# Tuning a minibinder against a Pseudoalteromonas protein

Our target is a TIGR02444 family protein from Pseudoalteromonas, possibly just one domain of it.

Target sequence: MPNSINSATFWQFSLKFYSDSKVAETLLHWQNHHHKNVNVCLLLLYLNQQHFELSSSHLTELINTLGPFNLTFTQPLRTLRIQLKQHSDLPHYQAMRTQLLATELQFEQQEQQLLIDKLIEFKLGSTSTPDNLSLYINKDLQCAKTDLNQTLLQLKQSAE

We start from a 64-residue minibinder with three helices.

Starting design: MSEEDEDELLDRYLRMMLRFAKEKPSLDDELLEEFIEKFAEAEENGDSESAKEIYESYRRRYFA

Structure prediction before any mutation:
């Protein structure tokens, strides 16, 4: 695997691109209404930028390695945070909410590490214009994907 | 976007502001506290557009 493919650079890619409001809105919508994991989506976009191409079997392995941690830890924590919000008048609400959000951030970083640990086992092909996201999203999301790619290109150019 | 999706998006904005402060310690803790207070006030008033603008202002400082 190239030196540029690691959890630190993947985490920094995610910070830059998922912090954008349009990117966040799109990926949250896919998560909540189309059952697409945000970290998987971000990994596929990261690999596009790095010019690597996945197979469908690679994607299946990535999803399978992520599933146990996501189901056991990330989803229950997220549910707890959402339930706590129904009690936003509690005296310690904001402190508890902040701690849960900080913990959720650590779990998302762990999910990215799990994905990278699996990814480095693969022998990936290179291509100049990969479209790894099409392995994961349905055809009816193609317009949203095009808008997302335009936003990501703009964010890359403005950083230069 | 549904009201429930919008509400969860606001949680993600707050989480991202916490991440920015953690990853760039040179951003002042008092600045973060000021931004979170304004964000929470916008949330309480149901003003998600102001909450989003507060988040975007903090995000721009991180990347400046």
């Amino acid at each position: 695997m190239p030196n540029s493919i690691n959890s630190a650079t993947f985490w920094q890619f995610s910070l830059k691109f998922y912090s954008d409001s349009k990117v966040a809105e799109t990926l949250l919508h896919w998560q909540n209404h189309h059952h697409k994991n945000v970290n998987v989506c971000l990994l596929l976009l990261y690999l596009n930028q790095q010019h690597f191409e996945l197979s469908s079997s690679h994607l299946t392995e990535l999803i399978n390695t992520l599933g146990p941690f996501n189901l056991t830890f990330t989803q229950p924590l997220r549910t707890l945070r959402i339930q706590l919000k129904q009690h936003s008048d509690l005296p310690h609400y904001q402190a508890m909410r902040t701690q849960l959000l900080a913990t959720e951030l650590q779990f998302e970083q762990q999910e990215q590490q799990l994905l990278i640990d699996k990814l480095i086992e693969f022998k990936l092909g290179s291509t100049s214009t990969p479209d790894n996201l099409s392995l994961y999203i349905n055809k009816d999301l193609q317009c949203a994907k095009t808008d997302l790619n335009q936003t990501l290109l703009q964010l890359k150019q403005s950083a230069e | 976007m549904s009201e429930e999706d919008e509400d969860e998006l606001l949680d993600r904005y707050l989480r991202m502001m916490l991440r920015f402060a953690k990853e760039k310690p040179s951003l002042d803790d008092e600045l973060l506290e000021e931004f979170i207070e304004k964000f929470a006030e916008a949330e309480e008033n149901g003003d998600s557009e102001s909450a989003k603008e507060i988040y975007e202002s903090y995000r721009r400082r991180y990347f400046a």

The site is almost entirely helical, spanning parts of W11 to H33 and R81 to E108. It mixes leucines such as L15, L101 and L105 with basic R81, K85 and R97 and acidic E104 and E108.

Every structure and binding outcome here is computed, and none is measured. A script chooses the swaps, always building on the running best. Swaps and positions refer to the binder, and a residue like L101 is the target's unless I say otherwise.

## 1. Positions 12, 18 and 43

We swap R to H at position 12, L to M at 18, and E to D at 43. In helix 1, the arginine contacts Y18, L28, Q31 and E108 but sits near the like-charged R78, and the leucine rests on T98 and L101. The glutamate, in helix 2, pairs with R97.

The prediction is favorable, and this becomes the running best. Histidine hydrogen-bonds to the Y18 backbone and lies against Y18, A24 and L28. Methionine also reaches A102, and aspartate keeps the R97 salt bridge. Less repulsion and fuller packing may both help, though we can't separate them.

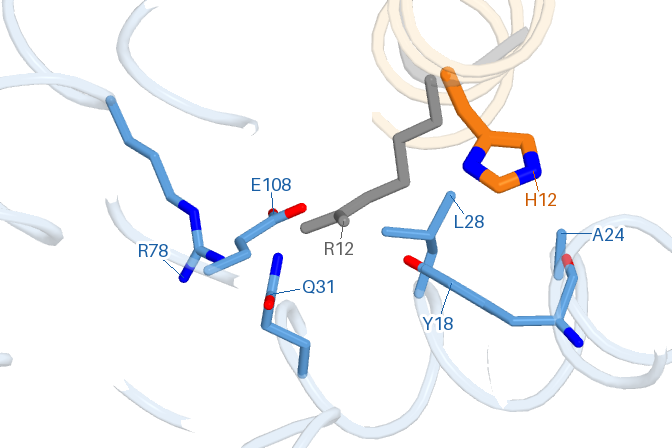
R to H at position 12 near target Y18, A24, L28 and R78, with the old side chain gray, the new orange and the target's residues blue. Here and below, any dashes link polar atoms that lie close in one sampled model; some don't hold up in repeat predictions, and the text doesn't count them.

## 2. Positions 4 and 8

Next come E to K at position 4 and E to N at 8. The first glutamate grazes H33, and the second forms a salt bridge with R81.

Together they are predicted to be neutral, so we keep the running best. Lysine finds no lasting partner, and asparagine only brushes L28, N32 and I82. This bridge to R81 looks dispensable, perhaps because the binder's D11 also pairs with it.

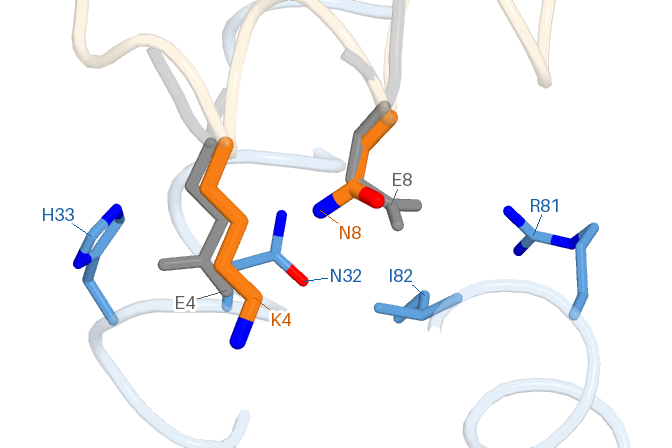
E to K at 4 and E to N at 8, with target N32, H33, R81 and I82.

## 3. Positions 18, 23 and 56

Here we try M to A at position 18, E to Q at 23, and E to D at 56. Methionine covers T98, L101 and A102. The glutamates hydrogen-bond to W11 and, from helix 3, to S21.

These swaps greatly weaken the modelled interaction, and we drop them. Alanine just grazes L105, glutamine lies on L15, and the shorter aspartate loses the bonds to S21. Lost nonpolar packing and lost reach are both plausible causes.

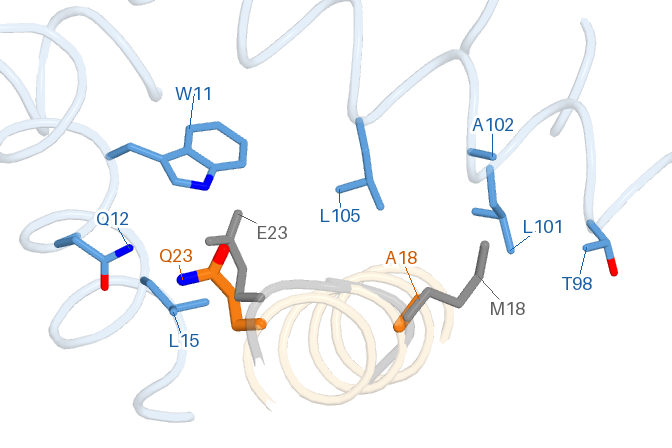
M to A at 18 and E to Q at 23, with target W11, L15, T98, L101 and A102.

## 4. Positions 5, 10 and 15

Now take D to K at position 5, L to F at 10, and R to P at 15. Aspartate hydrogen-bonds to H29 and H33, and leucine skims R97. Arginine lies across L101 and L105 and pairs with E104 and E108.

Predicted binding drops sharply, and the variant is discarded. The model cannot place the binder reliably, so we have no new contacts to read. Proline is my suspect, since it removes the positive charge and tends to break helices, but it isn't tested alone.

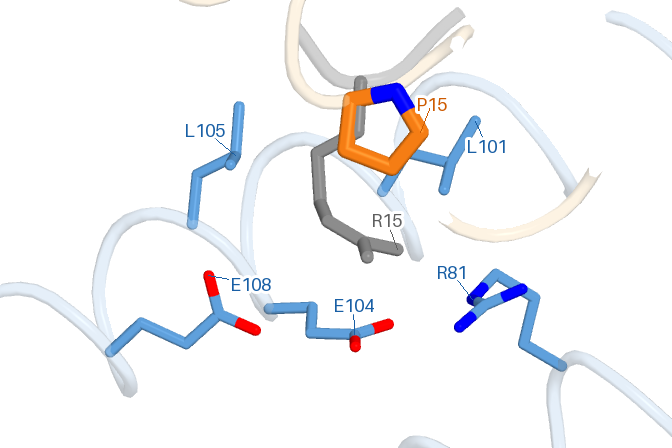
R to P at 15, with target L101, E104, L105 and E108.

## 5. Positions 8, 20 and 23

This variant has E to L at position 8, F to L at 20, and E to K at 23. The old residues pair with R81, pack against L15 and S19, and hydrogen-bond to W11, respectively.

Against the running best, its computed binding is far worse, so we leave it. Leucine at 8 settles on N32 and I82, leucine at 20 keeps only L15, and lysine hardly meets Q12 and L15. Losing two acids and adding a lysine may suit this partly basic site poorly.

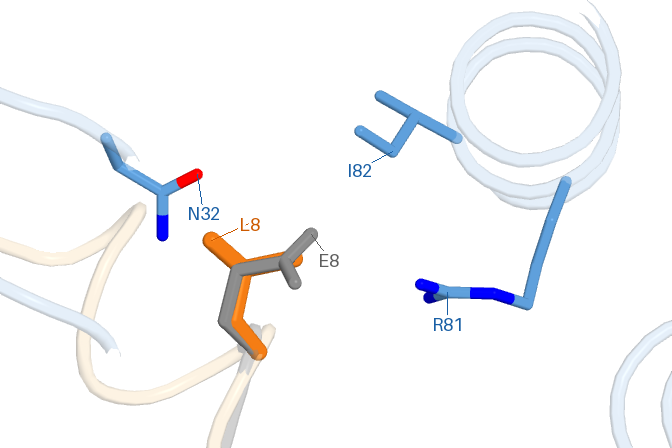
E to L at 8, with target N32, R81 and I82.

## 6. Positions 11 and 22

Consider D to E at position 11 and K to H at 22. Aspartate bridges to R81, K85 and R97 and touches L101, while lysine grazes Q106.

We see essentially no predicted effect, and the running best stands. Glutamate keeps the K85 and R97 bridges, while histidine has no stable contact. Either acid seems acceptable beside this basic cluster.

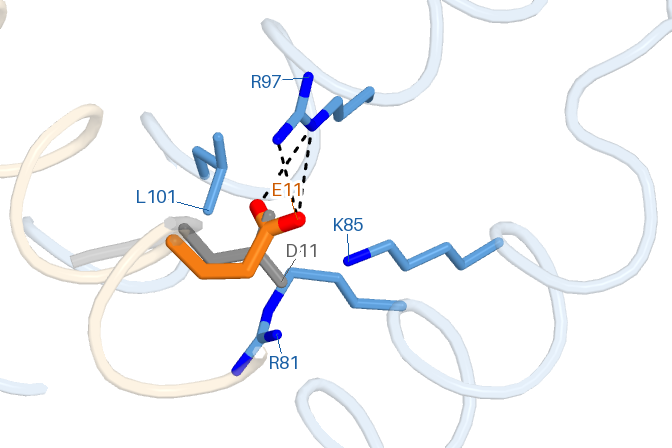
D to E at 11, with target R81, K85, R97 and L101.

## 7. Positions 5, 7 and 59

We swap D to N at position 5, D to S at 7, and R to K at 59. The first aspartate bonds to H29 and H33, the second makes a backbone hydrogen bond with K85, and arginine rests on S19 and D20.

The combination is a setback for predicted binding and isn't kept. Serine still bonds to K85, and lysine bonds to the S19 backbone, but asparagine loses both histidine bonds. That loss, or the removal of two negative charges, could explain it.

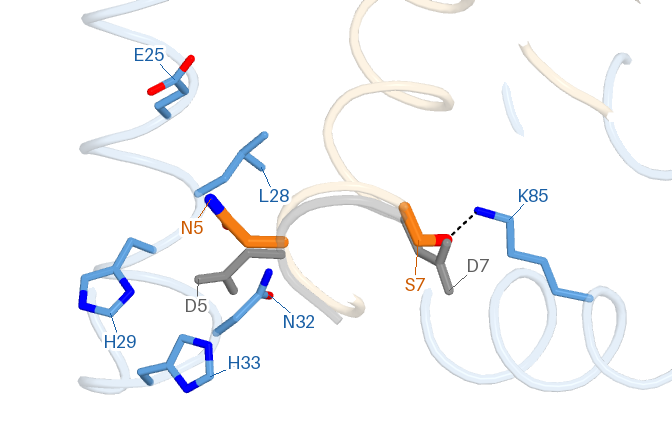
D to N at 5 and D to S at 7, with target H29, H33 and K85.

## 8. Positions 23 and 44

Next are E to A at position 23 and E to D at 44. The first glutamate hydrogen-bonds to W11, and the second, in helix 2, has no regular partner.

This pair strengthens the modelled interaction and becomes the running best. Alanine only skims Q12 and L15, aspartate gains a hydrogen bond to Q94, and the binder's R19 now also touches S14. Either swap could be responsible, but the bond from position 23 to W11 appears expendable.

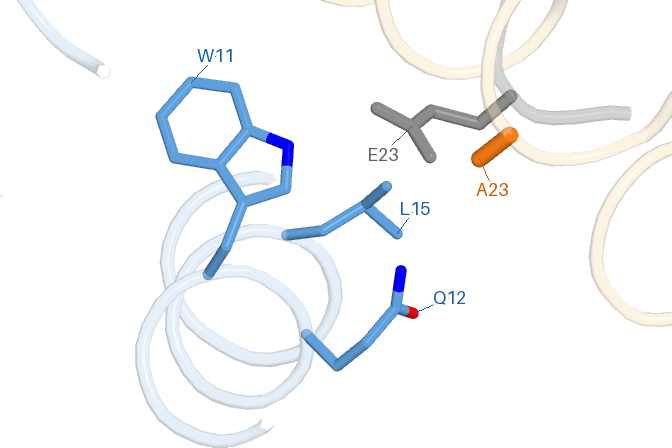
E to A at 23, with target W11, Q12 and L15.

## 9. Positions 11 and 19

Now we try D to A at position 11 and R to A at 19. Aspartate holds the basic cluster, while arginine bonds to the W11 backbone and lies along W11, S14, L15 and L105.

Predicted binding hardly changes, so neither is adopted. Alanine at 11 loses the salt bridges, and alanine at 19 keeps only L105. The binder's D7 and D43 now pair with K85, which may compensate. A residue with many contacts can still be replaceable.

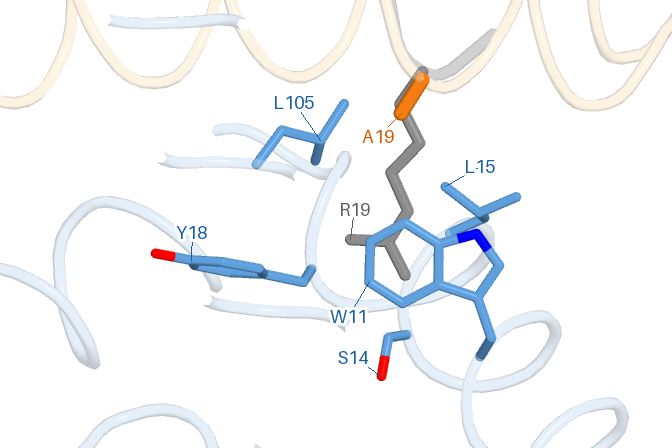
R to A at 19, with target W11, S14, L15 and L105.

## 10. Positions 11 and 13

Here D to A at position 11 joins Y to R at 13. Aspartate pairs with R81, K85 and R97, and tyrosine both rests on S21 and hydrogen-bonds to it.

Its computed binding is far worse than the running best's, and we set it aside. Alanine packs against R81, while arginine only brushes S21 and E25. Since alanine at 11 was tolerated before, suspicion falls on position 13, or on the combination.

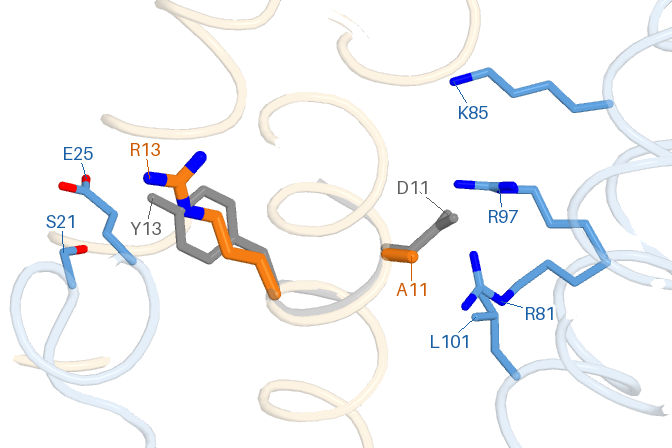
D to A at 11 and Y to R at 13, with target S21, E25, R81, K85 and R97.

## 11. Positions 11, 13 and 40

We repeat D to A at position 11 and Y to R at 13, adding A to M at 40. In the running best, that helix 2 alanine touches Q94.

The prediction shows no real effect relative to the running best, which stays. Methionine spreads over Q94, R97 and T98, and arginine now bonds to S21. Only position 40 differs from variant 10, so methionine accounts for the recovery here, perhaps by steadying the pose.

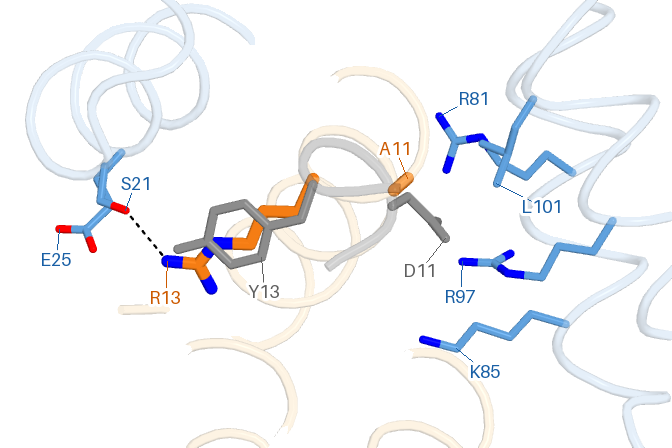
D to A at 11 and Y to R at 13 in this variant, with target S21, R81, K85 and R97.

## 12. Positions 19, 22 and 63

Take R to A at position 19, K to Q at 22, and F to L at 63. Arginine spans W11, S14, L15 and L105, lysine skims Q106, and phenylalanine, ending helix 3, leans on K16.

The change is neutral for modelled binding and isn't carried forward. Alanine retains L15 and L105, while glutamine and leucine make only glancing contacts. Again, the long arginine seems optional.

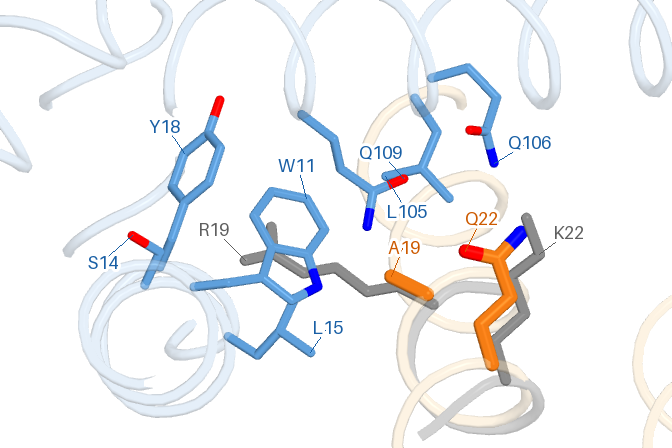
R to A at 19 and K to Q at 22, with target W11, L15, L105 and Q106.

## 13. Positions 13, 40 and 64

This variant combines Y to R at position 13, A to M at 40, and A to S at 64. Tyrosine engages S21, alanine at 40 touches Q94, and the terminal alanine has no consistent contact.

These swaps weaken the predicted interaction, so we pass. Arginine bonds to S21 without the ring's packing, methionine reaches only Q94, and serine stays free. Methionine's narrower reach may leave the tyrosine's loss uncompensated.

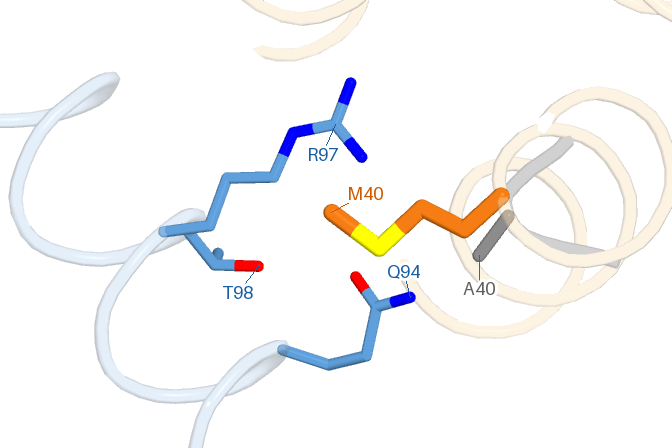
A to M at 40, with target Q94, R97 and T98.

## 14. Positions 39 and 43

In helix 2, we swap F to L at position 39 and D to N at 43. Phenylalanine grazes R97, and aspartate forms a salt bridge with it.

Computed binding decreases, and the running best holds. Neither replacement keeps a contact, and the binder's Y13 loses its bond to S21. The missing charge may matter, but variants 9 and 11 tolerate losing this bridge, so the phenylalanine could be supporting the fold.

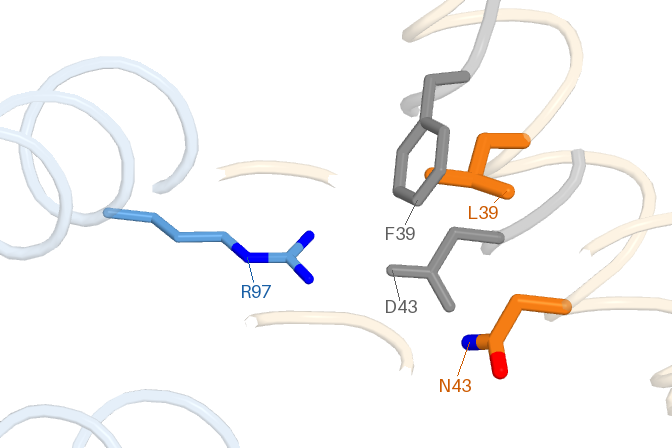
F to L at 39 and D to N at 43, with target R97.

## 15. Positions 5, 8 and 15

Now we try D to Y at position 5, E to Y at 8, and R to Y at 15. The old residues engage H29 and H33, R81, and the patch from L101 to E108, respectively.

Compared with the running best, predicted binding is much worse, and we discard it. The tyrosines find H29, then N32 and I82, then L105 and E108. These contacts probably can't repay the lost salt bridges, particularly those to E104 and E108.

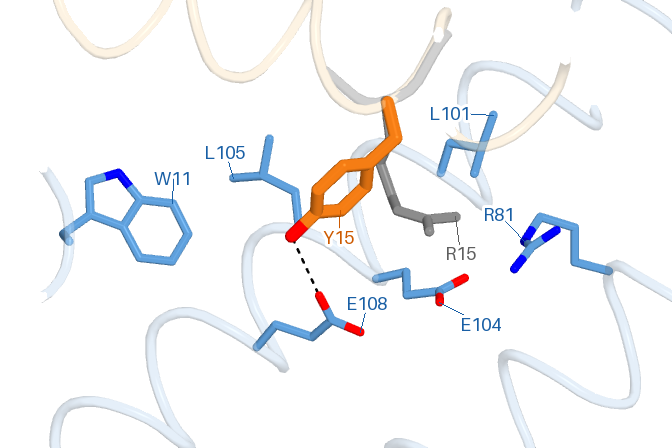
R to Y at 15, with target L101, E104, L105 and E108.

## 16. Positions 33 and 40

Here we have E to D at position 33 and A to M at 40. Glutamate has no steady partner, and alanine touches Q94.

There is no appreciable predicted effect, so we keep neither. Aspartate stays unengaged, and methionine again packs only on Q94. Its benefit in variant 11 apparently depends on the surrounding sequence.

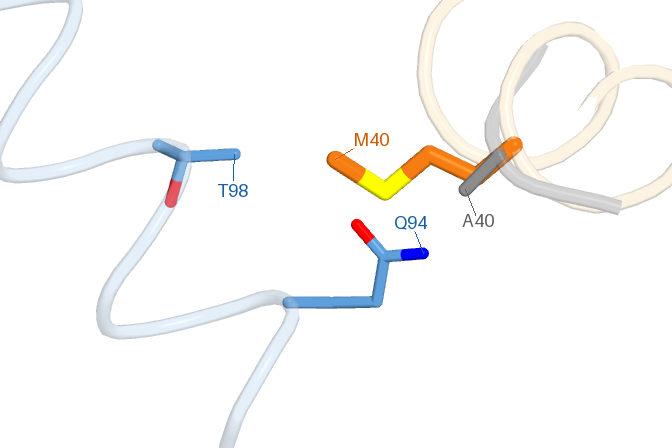
A to M at 40, with target Q94 and T98.

## 17. Positions 11, 20 and 64

We swap D to A at position 11, F to I at 20, and A to S at 64. Aspartate meets the basic cluster, phenylalanine covers L15 and S19, and the terminal alanine is free.

The set is neutral for predicted binding and isn't adopted. The new alanine and isoleucine make only light contacts, and serine makes none that lasts. The binder's D7 again pairs with K85, possibly standing in for the missing acid.

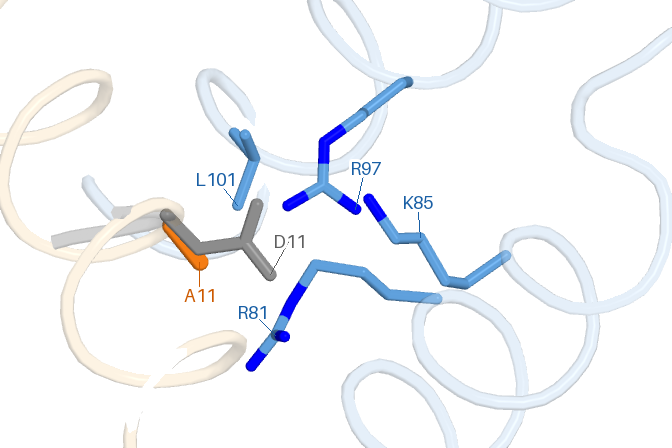
D to A at 11, with target R81, K85, R97 and L101.

## What this target wants

The overall best is variant 8, carrying the binder's H12, M18, A23, D43 and D44. Its modelled interface is confident, and it is predicted to bind far better than the start.

Final design: MSEEDEDELLDHYLRMMMRFAKAKPSLDDELLEEFIEKFAEADDNGDSESAKEIYESYRRRYFA

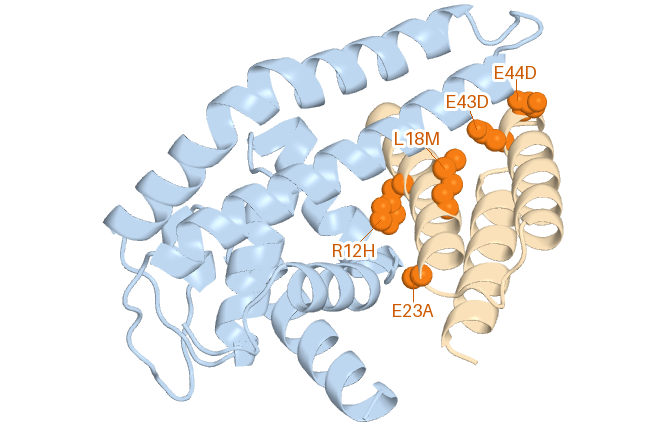
The final complex, with the target pale blue, the binder pale orange and side chains changed from the start as orange spheres.

Most swaps come in groups, so single-position advice is inference. The predictions favor an interface carried by helix 1: an acid at 5 for H29 and H33, histidine at 12 against Y18, tyrosine at 13 on S21, arginine at 15 for E104 and E108, and a long nonpolar side chain at 18 over L101. Alanine suits position 23.

In support, they favor phenylalanine at 39, aspartates at 43 and 44 for R97 and Q94, and glutamate at 56 to reach S21. Positions 11 and 19 are more forgiving than their contacts suggest, as is 22.

They argue against proline within helix 1, bulky hydrophobic residues at 8, shrinking 18, and shedding several acids at once. Above all, they favor matching the charges on both sides of the L101 patch while keeping it covered.